Designing a minibinder against a Clostridium methyltransferase domain-containing protein

The target is a methyltransferase domain-containing protein from Clostridium, possibly a single domain of it, with this sequence: MANLLREKKALGVCIKDLDILSELKKEGYEIYLVTESVQEIINFQSSNYNKVYYFLDDYNSISFKKESFDIAILINNNCPMGEKYIKKIYSFLKKEGILYILNFKKENKIEAKKIFDNIKEDSKENILICQK

We start from this 94-residue minibinder: MTKEELVEEIGKLQFEAVRDYQKTGDAEKSFEKAFKKVMKLLDDNGISIEDGLELLMEVKKVKQDSISDEQVREAFNEVHNYLNPNLNMVLLQQ

Backbone model:
């Protein structure tokens, strides 16, 4: 039986603009996108990137196997936030996996620090980088 | 079939996949079989892939929290996480 090759996996939640994923596409990531509507999925299909898997789900209800993803991306103001939600996303990350919170605010950093040990800011791009 | 009956039937197919997986250890084969049965159910009843995805979301909403055994609940969720993106893949190919 052909075994699944060890792919780099990225989780994207509440992403509305696929340009955000351009670097992940360039690096060959298998991208899992959570969307809340079929229309959103149809709108995304214009991309020729064949390693995208769309999930139709409620952002708050997503449930993935622990330690499944190398990268997770959240966008502040688009995603649920808060300590509980960040902790849920943390559980989905592999060891040494990275959570990126785009458009972050001070409160996101405070909440993330309760869960992640290694946090950096990219102030130029307004990105919080949280390593598991 | 009514919406409620379809939700129940899809739930049964997912539980069947969980039981198959528990017996054989072969998640790929068990989940693919469930996917094919779900596709047949949708086709036999004239249900669009779009409506099938909504039914799948309803199955998760109604059934997942009622499963008391954590191991069974996790396996049920893994079946859902197989069906969900595969149905979306079919949708995008139409």
């Amino acid at each position: 039986m052909a075994n699944l090759l060890r792919e780099k996996k990225a989780l994207g939640v509440c992403i509305k603009d696929l340009d955000i994923l351009s670097e992940l596409k360039k690096e060959g990531y298998e991208i899992y996108l959570v969307t809340e509507s079929v229309q959103e999925i149809i709108n995304f299909q214009s991309s020729n990137y064949n390693k995208v898997y769309y999930f139709l789900d409620d952002y708050n209800s997503i449930s993935f196997k622990k330690e499944s993803f190398d990268i997770a991306i959240l966008i502040n103001n688009n995603c649920p936030m808060g300590e509980k939600y960040i902790k849920k996303i943390y559980s989905f990350l592999k060891k040494e996996g990275i959570l990126y919170i785009l458009n972050f605010k001070k409160e996101n950093k405070i909440e993330a620090k309760k869960i992640f040990d290694n946090i950096k800011e990219d102030s130029k791009e307004n990105i919080l980088i949280c390593q598991k | 079939m009514t919406k409620e009956e379809l939700v129940e039937e899809i739930g049964k197919l997912q539980f069947e996949a969980v039981r198959d997986y528990q017996k054989t250890g072969d998640a790929e084969k068990s989940f693919e079989k469930a996917f094919k049965k779900v596709m047949k159910l949708l086709d036999d009843n004239g249900i669009s892939i779009e409506d099938g995805l909504e039914l799948l979301m309803e199955v998760k909403k109604v059934k997942q929290d009622s499963i008391s055994d954590e191991q069974v609940r996790e396996a049920f969720n893994e079946v859902h996480n197989y069906l969900n993106p595969n149905l979306n893949m079919v949708l995008l190919q139409q």

Every structure and outcome here is a computed prediction, and none comes from a laboratory measurement.

The first trial is E50M/N84V, and the result is predicted to bind far more weakly than the starting design, our initial template. In the template, the binder's E50, on helix 3, rests against the target's V38. Its N84, on helix 4, touches the target's F55 and hydrogen-bonds to the backbone of L56, in a strand. The variant cannot be placed reliably on the target. Valine's side chain cannot make that hydrogen bond, which may matter, but we cannot divide the blame between the edits.

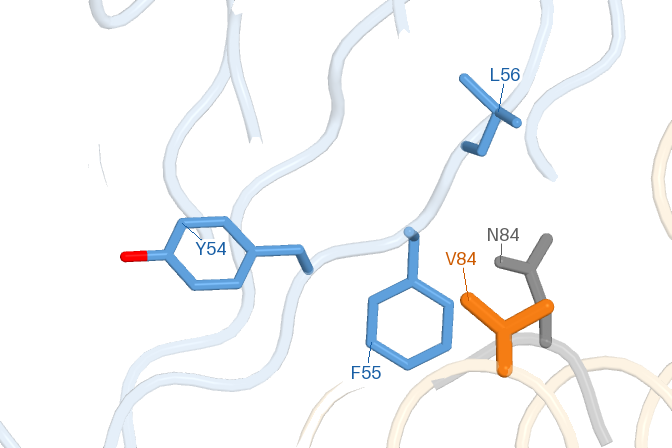
N84V beside the target's Y54, F55 and L56, with the old side chain in gray, the new one in orange and target residues in blue. Throughout, dashed lines are the polar contacts of just the one model drawn; the text follows the consensus of the predictions, so the two can differ.

Next comes N88S, on helix 4, which is predicted to stabilize the complex greatly. Like the asparagine, the serine lies against the target's Y54 and hydrogen-bonds to its backbone. Elsewhere, the binder's N81 gains contact with the target's F64, while its N77 loses a bond to the backbone of S63. Perhaps a shorter side chain making the same bond lets the helix settle more comfortably against the strand. This design becomes the template.

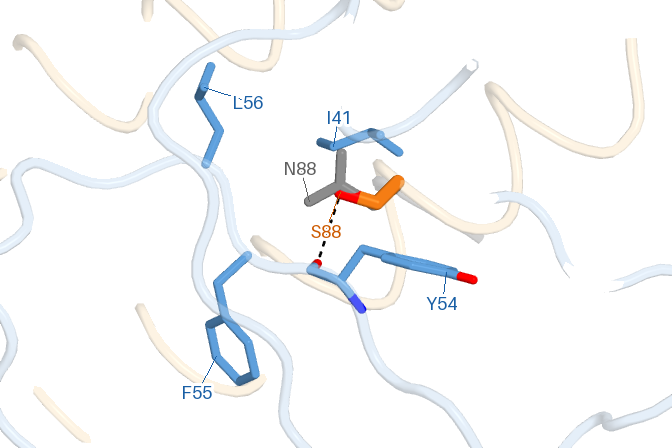
N88S with the target's I41, Y54, F55 and L56.

N84L gives a much poorer predicted binder. Leucine touches the target's F55 and L56, but gives up the hydrogen bond to the L56 backbone. The two shifts we just saw at the binder's N77 and N81 also reverse. A strand's exposed backbone is polar even when its side chains are greasy, so covering it with leucine probably leaves it without a partner.

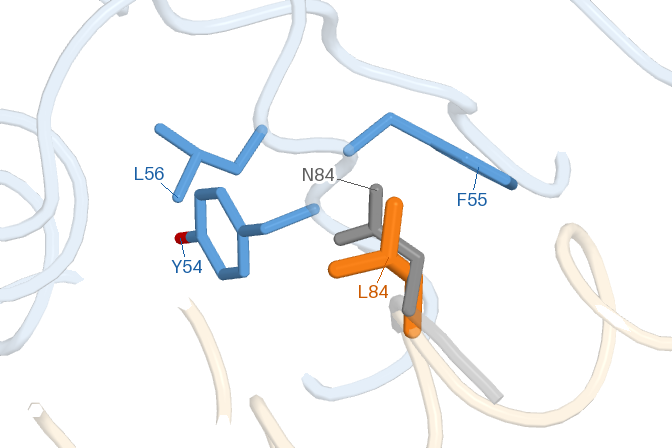
N84L next to the target's Y54, F55 and L56.

With N81A, the design is far less likely to bind, by the model. The template's N81, on helix 4, contacts the target's F55 and F64 and hydrogen-bonds to the backbone of S63, in a loop. With alanine there, no dependable binding pose emerges. A methyl group presumably offers too little reach, and it has no polar tip.

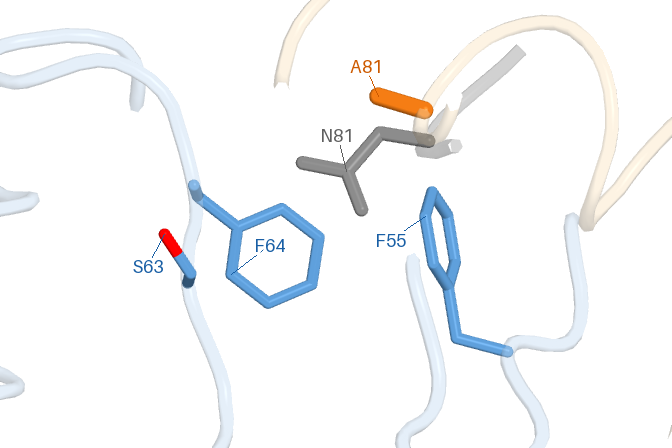
N81A near the target's F55, S63 and F64.

At the same position, N81H is expected to hurt. Histidine keeps contact with the target's F55 and F64 but misses the S63 backbone, which the binder's N77 picks up instead. The penalty is milder than alanine's, suggesting that filling the space does part of the job and asparagine's well-placed amide does the rest.

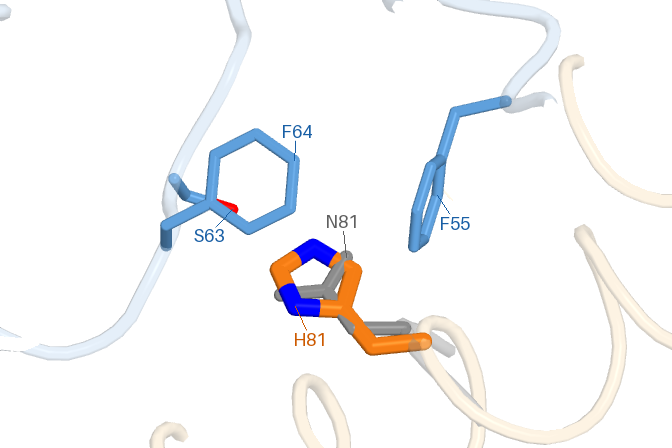
N81H among the target's F55, S63 and F64.

Now take N84S, which is predicted to bind more tightly. Serine preserves both the contact with the target's F55 and the hydrogen bond to the L56 backbone, so the contacts alone do not explain the gain. As at binder position 88, a small hydroxyl may make the bond with less crowding. We carry S84 forward in the template.

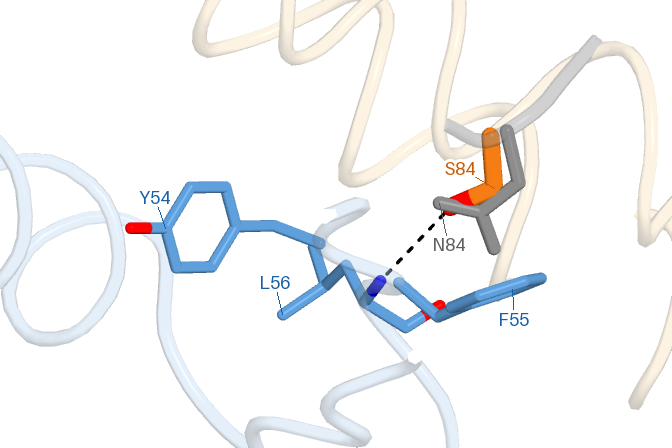
N84S alongside the target's Y54, F55 and L56.

On helix 3, K60E is predicted to destabilize the complex severely. The binder's lysine forms a salt bridge with the target's D57 and a hydrogen bond to the backbone of S61, both in a loop. Glutamate makes no lasting contact, and the binder's S84 and L92 lose their links to the target's F55 and Q45 respectively (for L92, just a backbone hydrogen bond). Putting a negative charge near an aspartate likely turns attraction into repulsion.

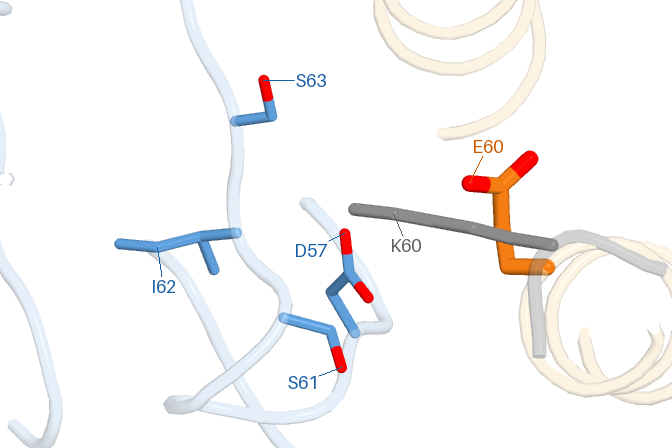
K60E with the target's D57, S61, I62 and S63.

L92Y, near the end of helix 4, makes binding much less likely in the model. Leucine nestles against the target's I41, Q45 and Y54, and its backbone hydrogen-bonds to Q45. Tyrosine retains only a contact with Q45, and the binder's S84 comes away from the target's F55. The long, flat ring seems unable to fit where the branched leucine sits.

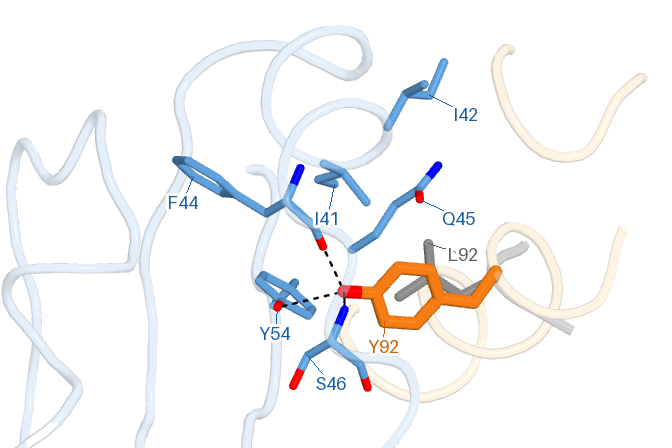
L92Y amid the target's I41, I42, F44, Q45, S46 and Y54.

S84I is expected to hurt a great deal. Isoleucine touches the target's F55 and L56 but, like leucine, cannot offer a side-chain hydrogen bond to the backbone. The binder's N77 also loses its hydrogen bond to the target's S63, and its S88 loses side-chain contact with Y54. The branched group may be nudging the helix out of place.

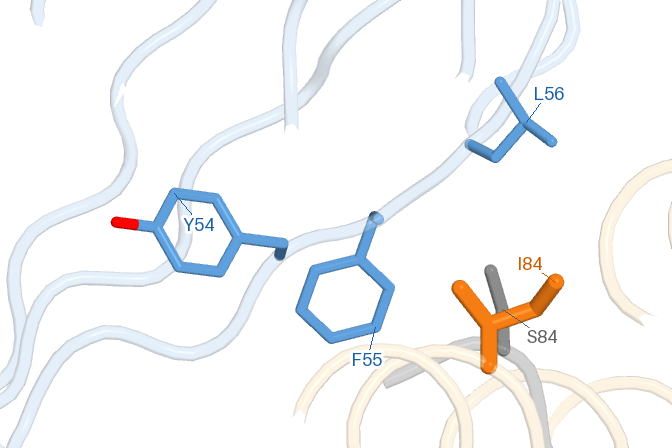
S84I beside the target's Y54, F55 and L56.

The pair M57L/H80F yields a better predicted binder. On helix 3, the binder's M57 touches the target's L56 and D57, whereas leucine touches only D57. On helix 4, the binder's H80 hydrogen-bonds to that same aspartate, whereas phenylalanine simply lies against it. These contacts do not account for an improvement, although snugger nonpolar packing is a possibility. Neither edit is tested alone, so they share the credit and enter the template together.

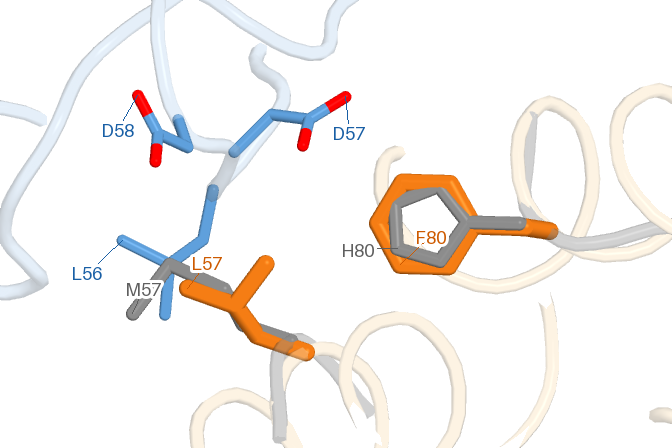
M57L/H80F around the target's L56, D57 and D58.

For N77K, on helix 4, the prediction is much weaker binding. Asparagine touches the target's S63 and hydrogen-bonds to it, while lysine keeps only the touch. Farther off, the binder's E54 leaves the target's L56, and the backbone of its L92 loses the bond to Q45. A short amide appears better matched to this serine than a long, flexible, charged chain.

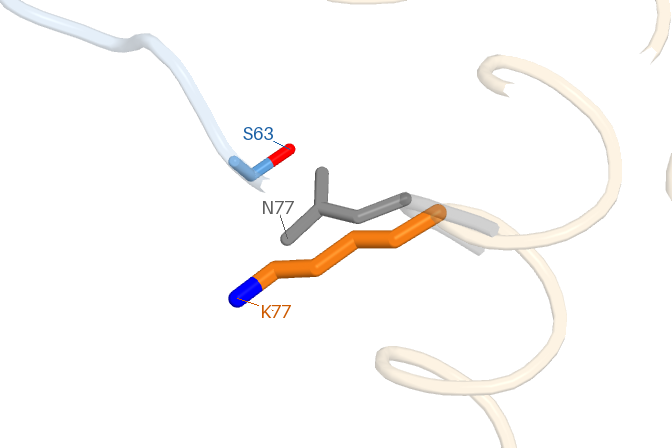
N77K and the target's S63.

K60N is predicted to be strongly destabilizing. Asparagine only grazes the target's D57, and both the salt bridge and the bond to the S61 backbone are gone. Since this replacement is neutral, repulsion cannot be the whole story at this position. Lysine's length and positive charge seem valuable in themselves.

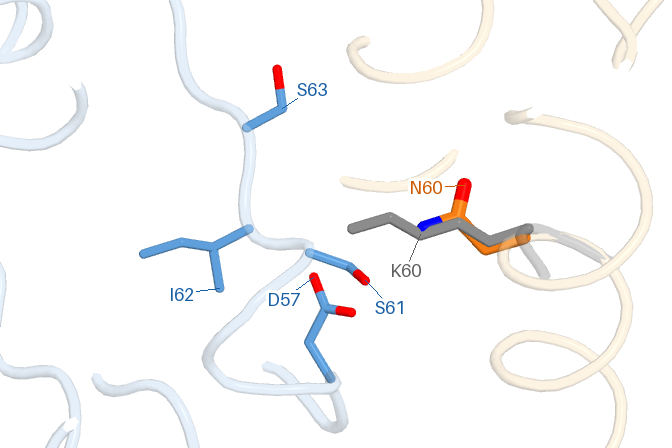
K60N near the target's D57, S61, I62 and S63.

K60H produces a far poorer predicted binder. Histidine does hydrogen-bond to the target's S61 backbone, and it adds a bond to S63, but it leaves D57 behind. All the replacements tried here lose the salt bridge, which points to that charge pair as the interaction that matters most.

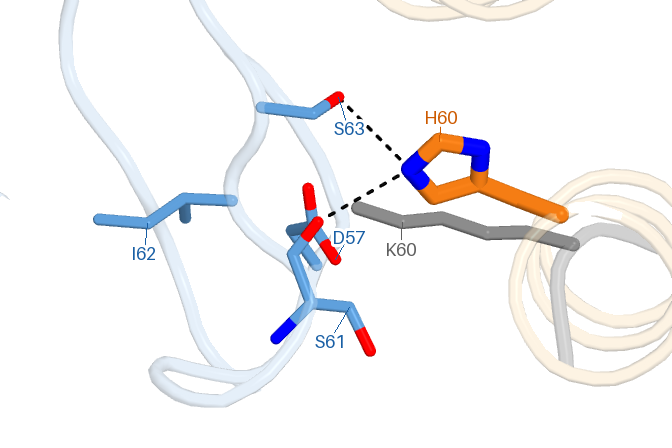
K60H next to the target's D57, S61, I62 and S63.

With E78R/S84K, both on helix 4, the model finds binding far less likely. In the template, the binder's E78 just brushes the target's K65, and its S84 bonds to the L56 backbone. The variant has no trustworthy pose. Arginine could repel K65, and lysine could be too long for the serine's place, but this trial cannot separate the two.

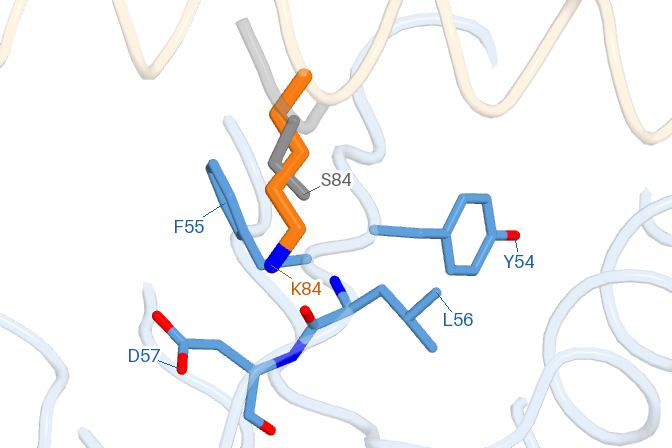
S84K with the target's Y54, F55, L56 and D57.

F80R is expected to hurt badly. Where phenylalanine rests against the target's D57, arginine forms a salt bridge with it and a hydrogen bond to the L56 backbone. The binder's K60 and N77 also gain bonds, to the target's S61 and the S63 backbone respectively. The contacts look attractive and do not explain the result. Possibly arginine is costly to strip of water, or competes with K60 for the aspartate.

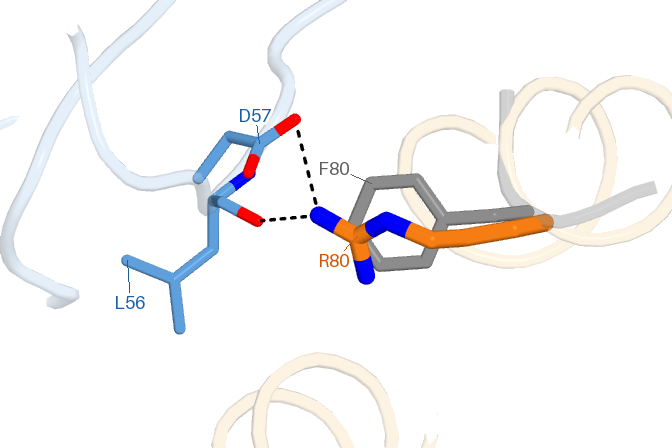
F80R beside the target's L56 and D57.

S84W is predicted to bind far more weakly. The template's serine bonds to the target's L56 backbone, whereas the tryptophan variant finds no convincing pose. The bulky ring probably cannot fit between helix and strand, in keeping with the other large residues tried here.

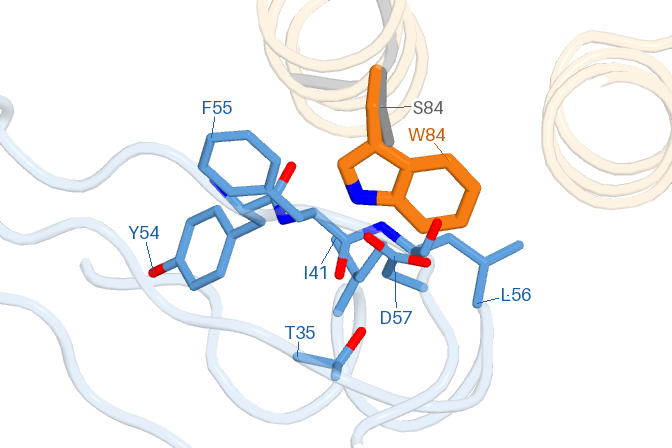
S84W, laid onto the earlier design's pose, with the target's T35, I41, Y54, F55, L56 and D57.

The best design overall therefore carries M57L/H80F/N84S/N88S. It is a far better predicted binder than the starting design, and its interface is modelled with confidence. Here is its sequence: MTKEELVEEIGKLQFEAVRDYQKTGDAEKSFEKAFKKVMKLLDDNGISIEDGLELLLEVKKVKQDSISDEQVREAFNEVFNYLSPNLSMVLLQQ

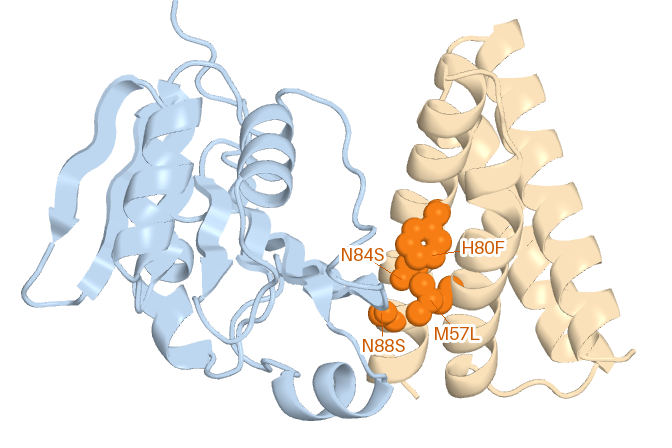
The whole final complex, with the target in pale blue, the binder in pale orange and the side chains that differ from the start as orange spheres.

So what does this target want? Along its strand, the predictions favor small polar side chains, with serines at binder positions 84 and 88 bonding to the backbone of the target's L56 and Y54. Between them, the binder's P85 rests on the target's Y53 and F55. For the target's loop, they favor lysine at binder position 60 to pair with D57, and asparagines at 77 and 81 to bond with S63, the latter also touching F55 and F64. Leucine at 57 and phenylalanine at 80 are favored as a pair, and leucine at 92 suits the target's I41, Q45 and Y54.

The predictions argue against bulky or greasy residues at binder position 84, tyrosine at 92, lysine at 77, arginine at 80, and giving up either K60's charge or N81's amide. Here they reward a close fit that keeps the key polar bonds, and extra contacts alone are no guarantee of a better design.